# Antibody Fv variants against a BppU N-terminal domain-containing protein

The target was a BppU N-terminal domain-containing protein from Streptosporangiaceae.

Target sequence: MAGIYRLKIDQGSTVKRALRWLRNGVPVDLTGAKARMEIRTSAGGTLLHRLDTINGGLVLGGTDGTIQILIPAAASTAWGTLQGVYDLEVIFPDETVTRLIQGTVAISAEVTTGE

Starting design: VH: DVQLQESGPSLVKPSQTLSLTCSVTGDSVTSDQWSWIRKFPGNRLEYMGFVLINGSIEYNPSLKSRISITRDTSKNQYYLDLNSVTTEDTATYYCANYEGAYWGQGTLVTVSA VL: DIVLTQSPATLSVTPGNSVSLSCRASQSVDDYLHWYQQKSHESPRLLIKYASSLVSGIPSRFSGSGSGTDFTLSINSVETEDFGMYFCQQSNSKIPTFGGGTKLEIK

All structures, and every gain, loss or tie described here, were computational estimates rather than measurements.

## Heavy-chain loops and the light-chain rim

The first variant put asparagine in place of heavy-chain Ser31 and tyrosine in place of heavy-chain Leu52 (numbered sequentially along each chain). The serine had hydrogen-bonded to target Thr14 and, backbone to backbone, Ala73; the leucine lay against target Gly56. Per the model, the pair probably lowered affinity sharply. No reliable complex emerged, perhaps because the larger side chains did not fit.

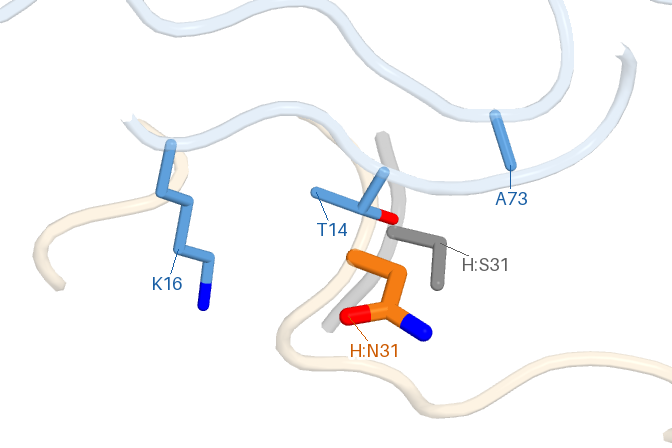
Asparagine in place of heavy-chain Ser31 near target Thr14, Lys16 and Ala73, with the old side chain gray, the new one orange and target residues blue. These views use one predicted model apiece and draw its polar contacts as dashes; a bond that most other predictions lack is treated as absent in the text.

Next came alanine in place of light-chain Ser56, which had no lasting target contact. Our model suggested that this did not affect recognition. The alanine made no steady contact either and was not kept.

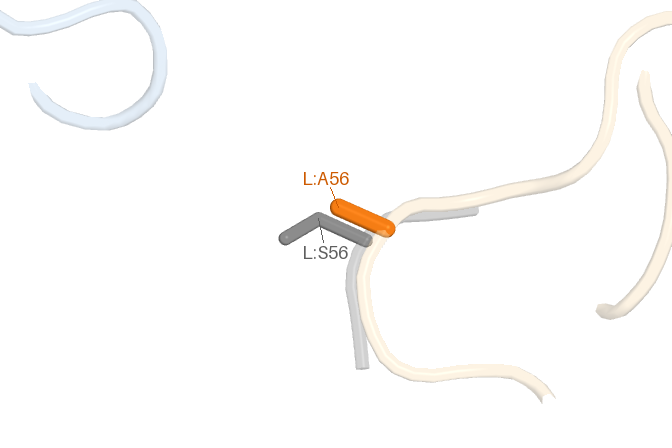
Alanine in place of light-chain Ser56, with no target residue close enough to draw.

## Aromatic and polar contacts across both chains

Leucine in place of heavy-chain Tyr102 accompanied phenylalanine in place of light-chain Tyr32. The former tyrosine had rested on target Ala74; the latter lay against target Arg50 and Asp52, hydrogen-bonding to the aspartate. This variant performed far worse than the working design in the prediction. Its binding position was uncertain, and neither replacement could be singled out.

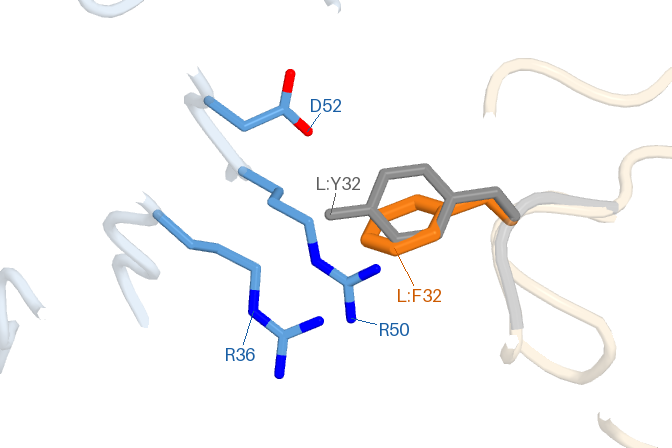
Phenylalanine in place of light-chain Tyr32, overlaid on the earlier pose beside target Arg36, Arg50 and Asp52.

Another variant had glutamine in place of heavy-chain Asp32, which contacted target Pro72, and isoleucine in place of light-chain Lys94, which grazed target Ile54. Modelled affinity fell steeply. Two charges were gone, but without a dependable complex the cause stayed open.

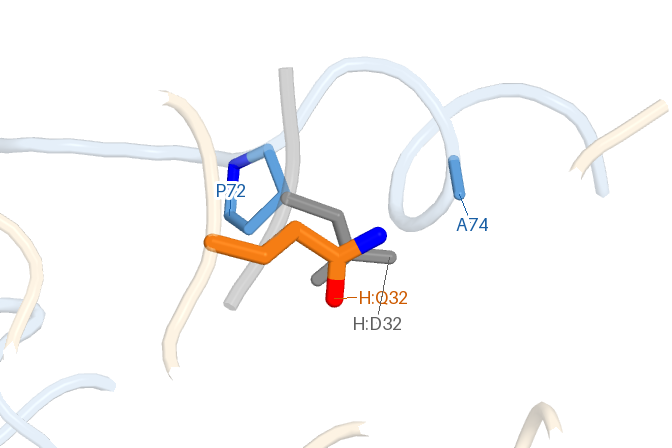
Glutamine in place of heavy-chain Asp32, near target Pro72 and Ala74.

Three heavy-chain replacements followed: valine in place of Thr30, phenylalanine in place of Tyr98 and aspartate in place of Glu99. The originals had respectively brushed target Thr14, leaned on Asn55 and brushed His49. The model suggested that the set hindered recognition. The phenylalanine kept its contact and the aspartate only skimmed target His49 and Pro72, while the valine held nothing. Heavy-chain Ile53 also lost target Thr14, and heavy-chain Asn54 lost Leu70, so looser packing may have been responsible.

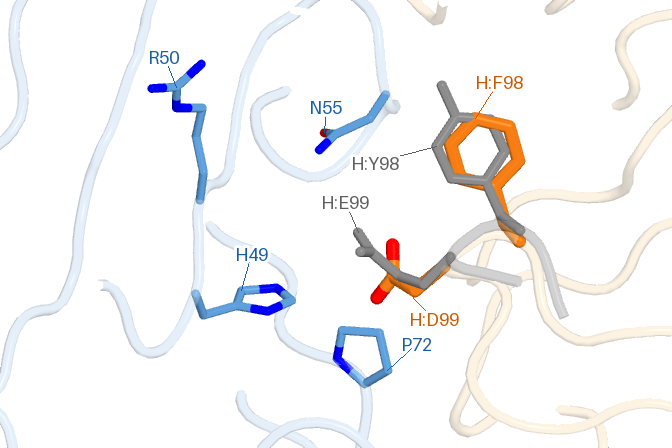
Phenylalanine in place of heavy-chain Tyr98 and aspartate in place of heavy-chain Glu99, with target His49, Arg50, Asn55 and Pro72.

Phenylalanine in place of light-chain Tyr32, the partner of target Arg50 and Asp52, returned alongside aspartate in place of light-chain Ser91, which grazed target Ile54. The variant was predicted to fare far worse than the working design. No convincing complex formed; a new charge near a hydrophobic residue was one possible cause.

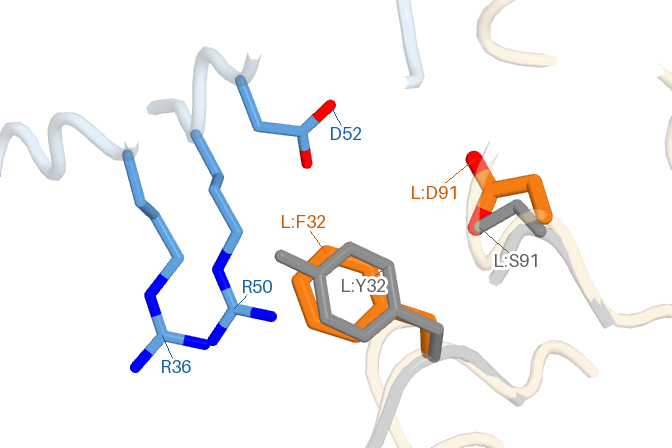
Phenylalanine in place of light-chain Tyr32 and aspartate in place of light-chain Ser91, overlaid on the earlier pose with target Arg36, Arg50 and Asp52.

## CDR-H2 and its surroundings

The heavy chain then received tyrosine in place of Phe50, isoleucine in place of Asn54 and proline in place of Tyr98. Both aromatics had met target Asn55, Phe50 only faintly, and Asn54 touched target Leu70. Per the model, affinity probably dropped greatly. The Fv could not be placed reliably. Proline may have distorted CDR-H3, though any of the three could have contributed.

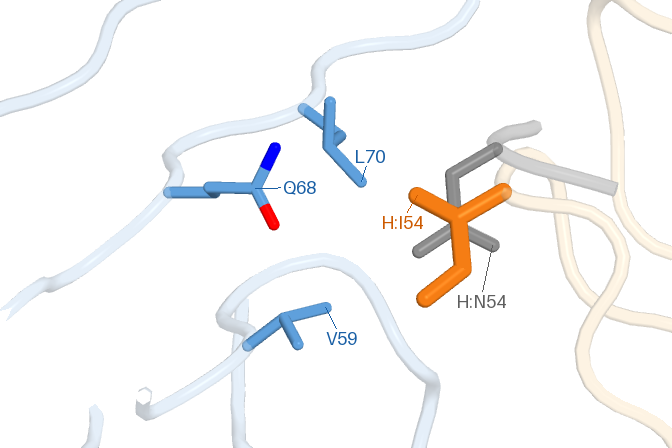
Isoleucine in place of heavy-chain Asn54, near target Val59, Gln68 and Leu70.

Phenylalanine in place of heavy-chain Ile53 was paired with lysine in place of light-chain Ser52. The isoleucine had contacted target Thr14, Leu70, Ile71 and Pro72; the serine had no steady partner. Our model suggested enhanced recognition, and this became the working design. The ring lay on target Val59 and Leu70, a plausible hydrophobic seat, while the lysine stayed unengaged. Heavy-chain Thr30 gained a backbone hydrogen bond to target Lys16, although heavy-chain Ser31 lost both of its hydrogen bonds. Neither replacement was tested alone.

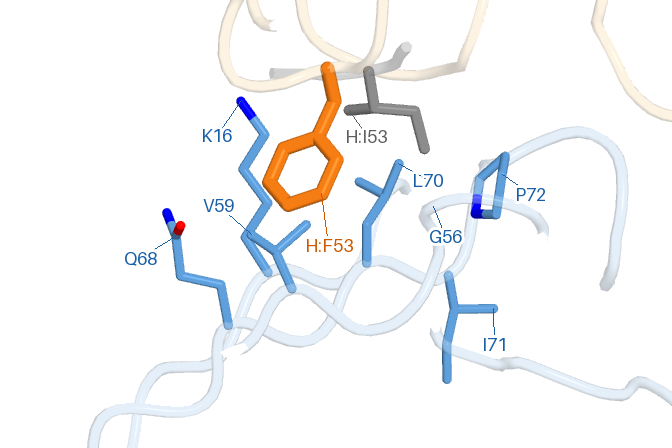
Phenylalanine in place of heavy-chain Ile53, among target residues including Val59, Leu70, Ile71 and Pro72.

## CDR-L1 and CDR-L2

The light chain took glutamate in place of Asp31 and alanine in place of both Val55 and Ser56. The aspartate had formed a salt bridge with target Arg50, the valine had no stable contact, and the serine by now grazed target Ala78. This variant outperformed the working design in the prediction and succeeded it.

The pose shifted. The longer glutamate paired with target Arg40 and lay against Leu47, while light-chain Ala56 settled on target Thr77 and Ala78, with light-chain Ala55 just reaching Ala78. Heavy-chain Glu99 gained a hydrogen bond to target His49, light-chain Tyr32 traded target Asp52 for Glu38, and heavy-chain Phe53 traded target Val59 for Pro72. The bond to target Lys16 lapsed. Since Ala56 alone had been neutral earlier, the gain probably involved the other replacements or the combination.

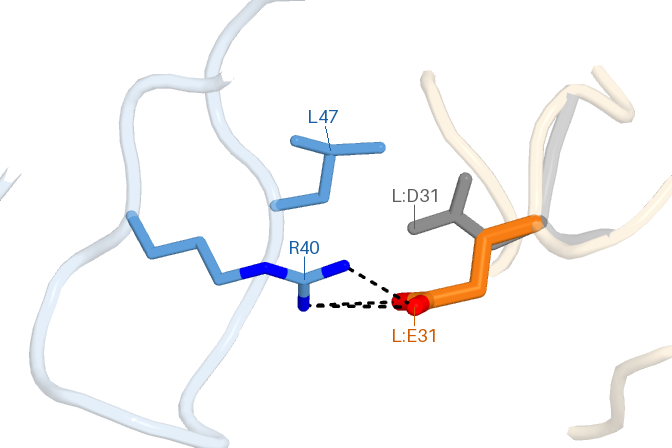
Glutamate in place of light-chain Asp31 beside target Arg40 and Leu47, with the old binder overlaid on the new pose.

## Heavy-chain contacts around target Gly56 and Leu70

Valine in place of heavy-chain Leu52, which lay on target Gly56, came with tyrosine in place of heavy-chain Asn97, which skimmed target Ala74. The model indicated much lower affinity. The valine still met Gly56 and the tyrosine pressed against Ala74, so the contacts did not explain the loss.

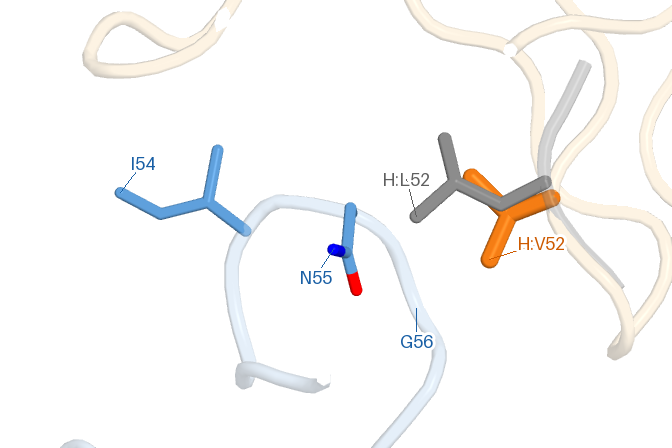
Valine in place of heavy-chain Leu52, near target Ile54, Asn55 and Gly56.

Arginine in place of heavy-chain Leu52, still resting on target Gly56, was tried alone. Our model suggested that it improved recognition, and it was carried forward. It kept that contact and hydrogen-bonded to the backbone of target Ile54, while the bond from heavy-chain Thr30 to target Lys16 returned. A long, flexible donor apparently suited this loop's exposed backbone.

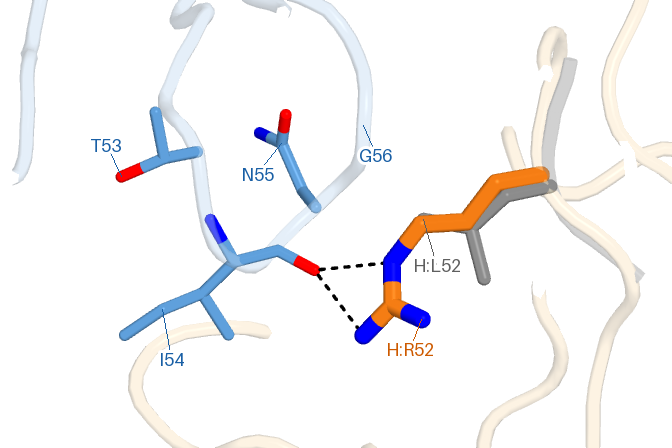
Arginine in place of heavy-chain Leu52, beside target Thr53, Ile54, Asn55 and Gly56.

The next variant had alanine in place of heavy-chain Gln33 and isoleucine in place of heavy-chain Phe53. The glutamine had hydrogen-bonded to the backbone of target Asn55 and touched Gly56; the ring covered target Leu70 and Pro72. Predicted performance fell below the working design's. The alanine lost both contacts and the isoleucine retained only Leu70, so either smaller side chain could have been costly.

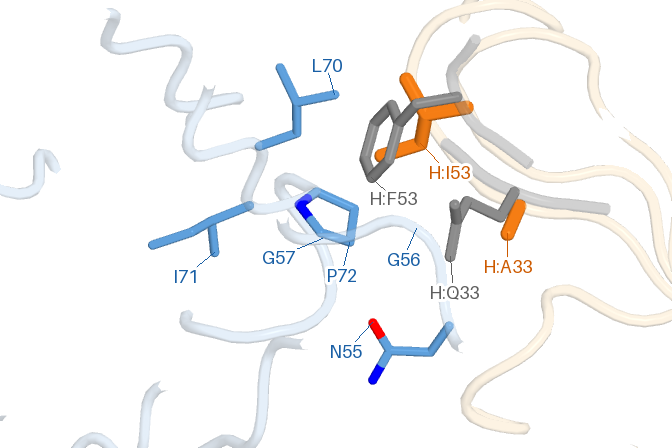
Isoleucine in place of heavy-chain Phe53 and alanine in place of heavy-chain Gln33, with target residues including Asn55, Gly56, Leu70 and Pro72.

Arginine was then put in place of heavy-chain Asn54, which by this stage touched target Val59. Per the model, this probably cut affinity severely. No trustworthy complex remained, suggesting that a long, charged side chain did not fit this hydrophobic patch, or that the loop needed asparagine for its shape.

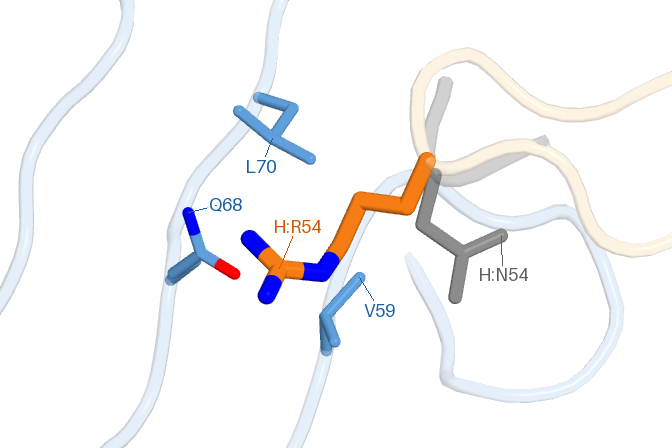
Arginine in place of heavy-chain Asn54, overlaid on the earlier pose near target Val59, Gln68 and Leu70.

## CDR-L1, CDR-L2 and CDR-H3

Valine went in place of light-chain Tyr32, which hydrogen-bonded to target Glu38 and Arg50 and lay against Leu47 and Arg50. Modelled recognition was about unchanged, and the tyrosine stayed. The valine hardly reached Arg50, but light-chain Asp30 gained a salt bridge to it and light-chain Tyr50 a hydrogen bond to target His49, possibly compensating. This also cast doubt on hydroxyl loss as the cause of the earlier setbacks with phenylalanine here.

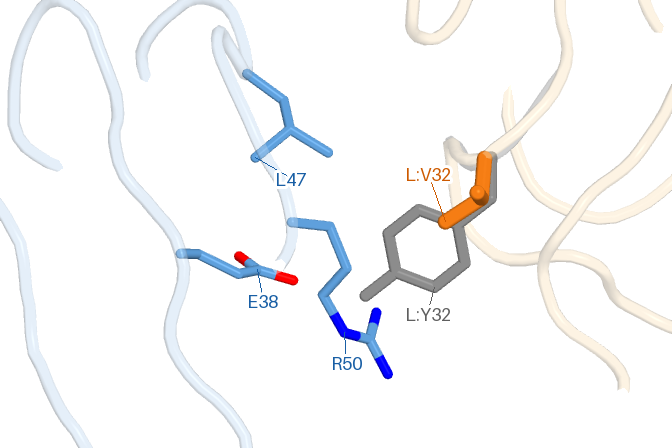
Valine in place of light-chain Tyr32, near target Glu38, Leu47 and Arg50.

Phenylalanine in place of heavy-chain Tyr98, the ring on target Asn55, was tested singly. It performed on par with the working design in the prediction and was not adopted. The contact persisted, so the hydroxyl seemed dispensable.

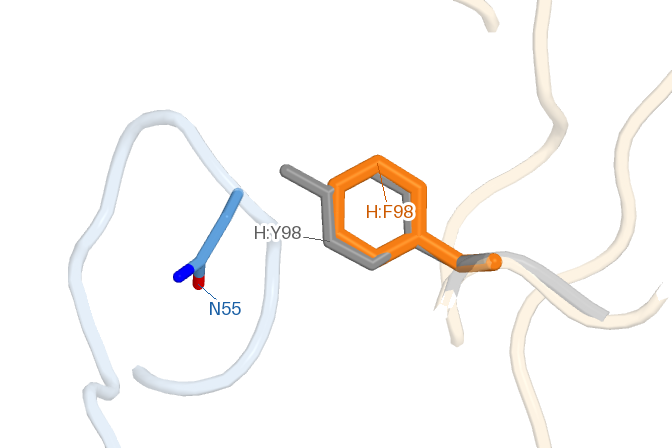
Phenylalanine in place of heavy-chain Tyr98, beside target Asn55.

Aspartate in place of heavy-chain Asn97 was combined with arginine in place of light-chain Glu31 and tryptophan in place of light-chain Tyr50. The asparagine had grazed target Ala74, the glutamate paired with target Arg40, and the tyrosine spanned target Leu47 to Arg50, hydrogen-bonding to the Arg50 backbone. Per the model, the set probably lowered affinity. The aspartate remained marginal, and the tryptophan covered the same stretch but bonded to the backbone of target Leu48. The arginine faced Arg40 with a like charge, a likely penalty, and heavy-chain Glu99 lost its bond to target His49.

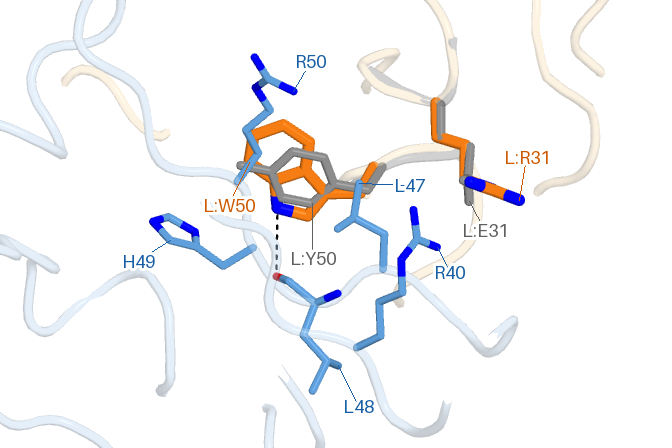
Tryptophan in place of light-chain Tyr50 and arginine in place of light-chain Glu31, with target Arg40 and Leu47 to Arg50.

## The whole interface

The best design carried heavy-chain Arg52 and Phe53 with light-chain Glu31, Lys52, Ala55 and Ala56. It was predicted to be far better than the start, with a confidently modelled interface.

Final design: VH: DVQLQESGPSLVKPSQTLSLTCSVTGDSVTSDQWSWIRKFPGNRLEYMGFVRFNGSIEYNPSLKSRISITRDTSKNQYYLDLNSVTTEDTATYYCANYEGAYWGQGTLVTVSA VL: DIVLTQSPATLSVTPGNSVSLSCRASQSVDEYLHWYQQKSHESPRLLIKYAKSLAAGIPSRFSGSGSGTDFTLSINSVETEDFGMYFCQQSNSKIPTFGGGTKLEIK

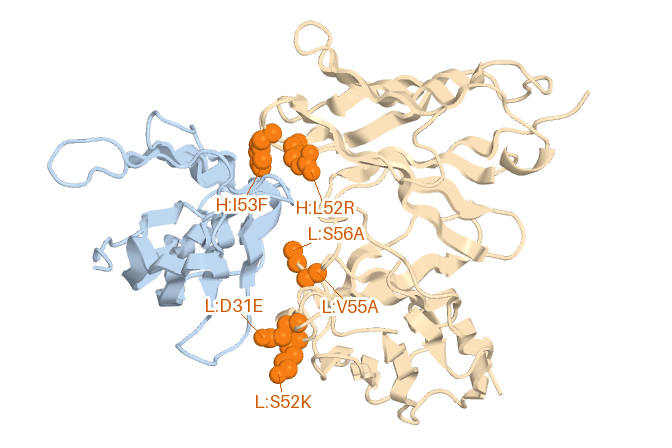
The final complex, with the target pale blue, the binder pale orange and side chains differing from the start as orange spheres.

The predictions favored hydrogen-bond donors at heavy-chain 52 and 33, arginine and glutamine, facing the backbone of target Ile54 and Asn55. They favored phenylalanine at heavy-chain 53 over target Leu70 and Pro72, with asparagine retained at 54. Either tyrosine or phenylalanine served at heavy-chain 98.

Across the interface, the favored arrangement placed glutamate at light-chain 31 against target Arg40, tyrosine at light-chain 50 along target Leu47 to Arg50, and glutamate at heavy-chain 99 beside target His49. Alanine at light-chain 56 fitted against target Thr77 and Ala78, while light-chain 32 tolerated valine.

The clearest thing to avoid was arginine at heavy-chain 54. Positive charge opposite target Arg40, and smaller side chains at heavy-chain 33 and 53, also looked unfavorable, though only in combined variants.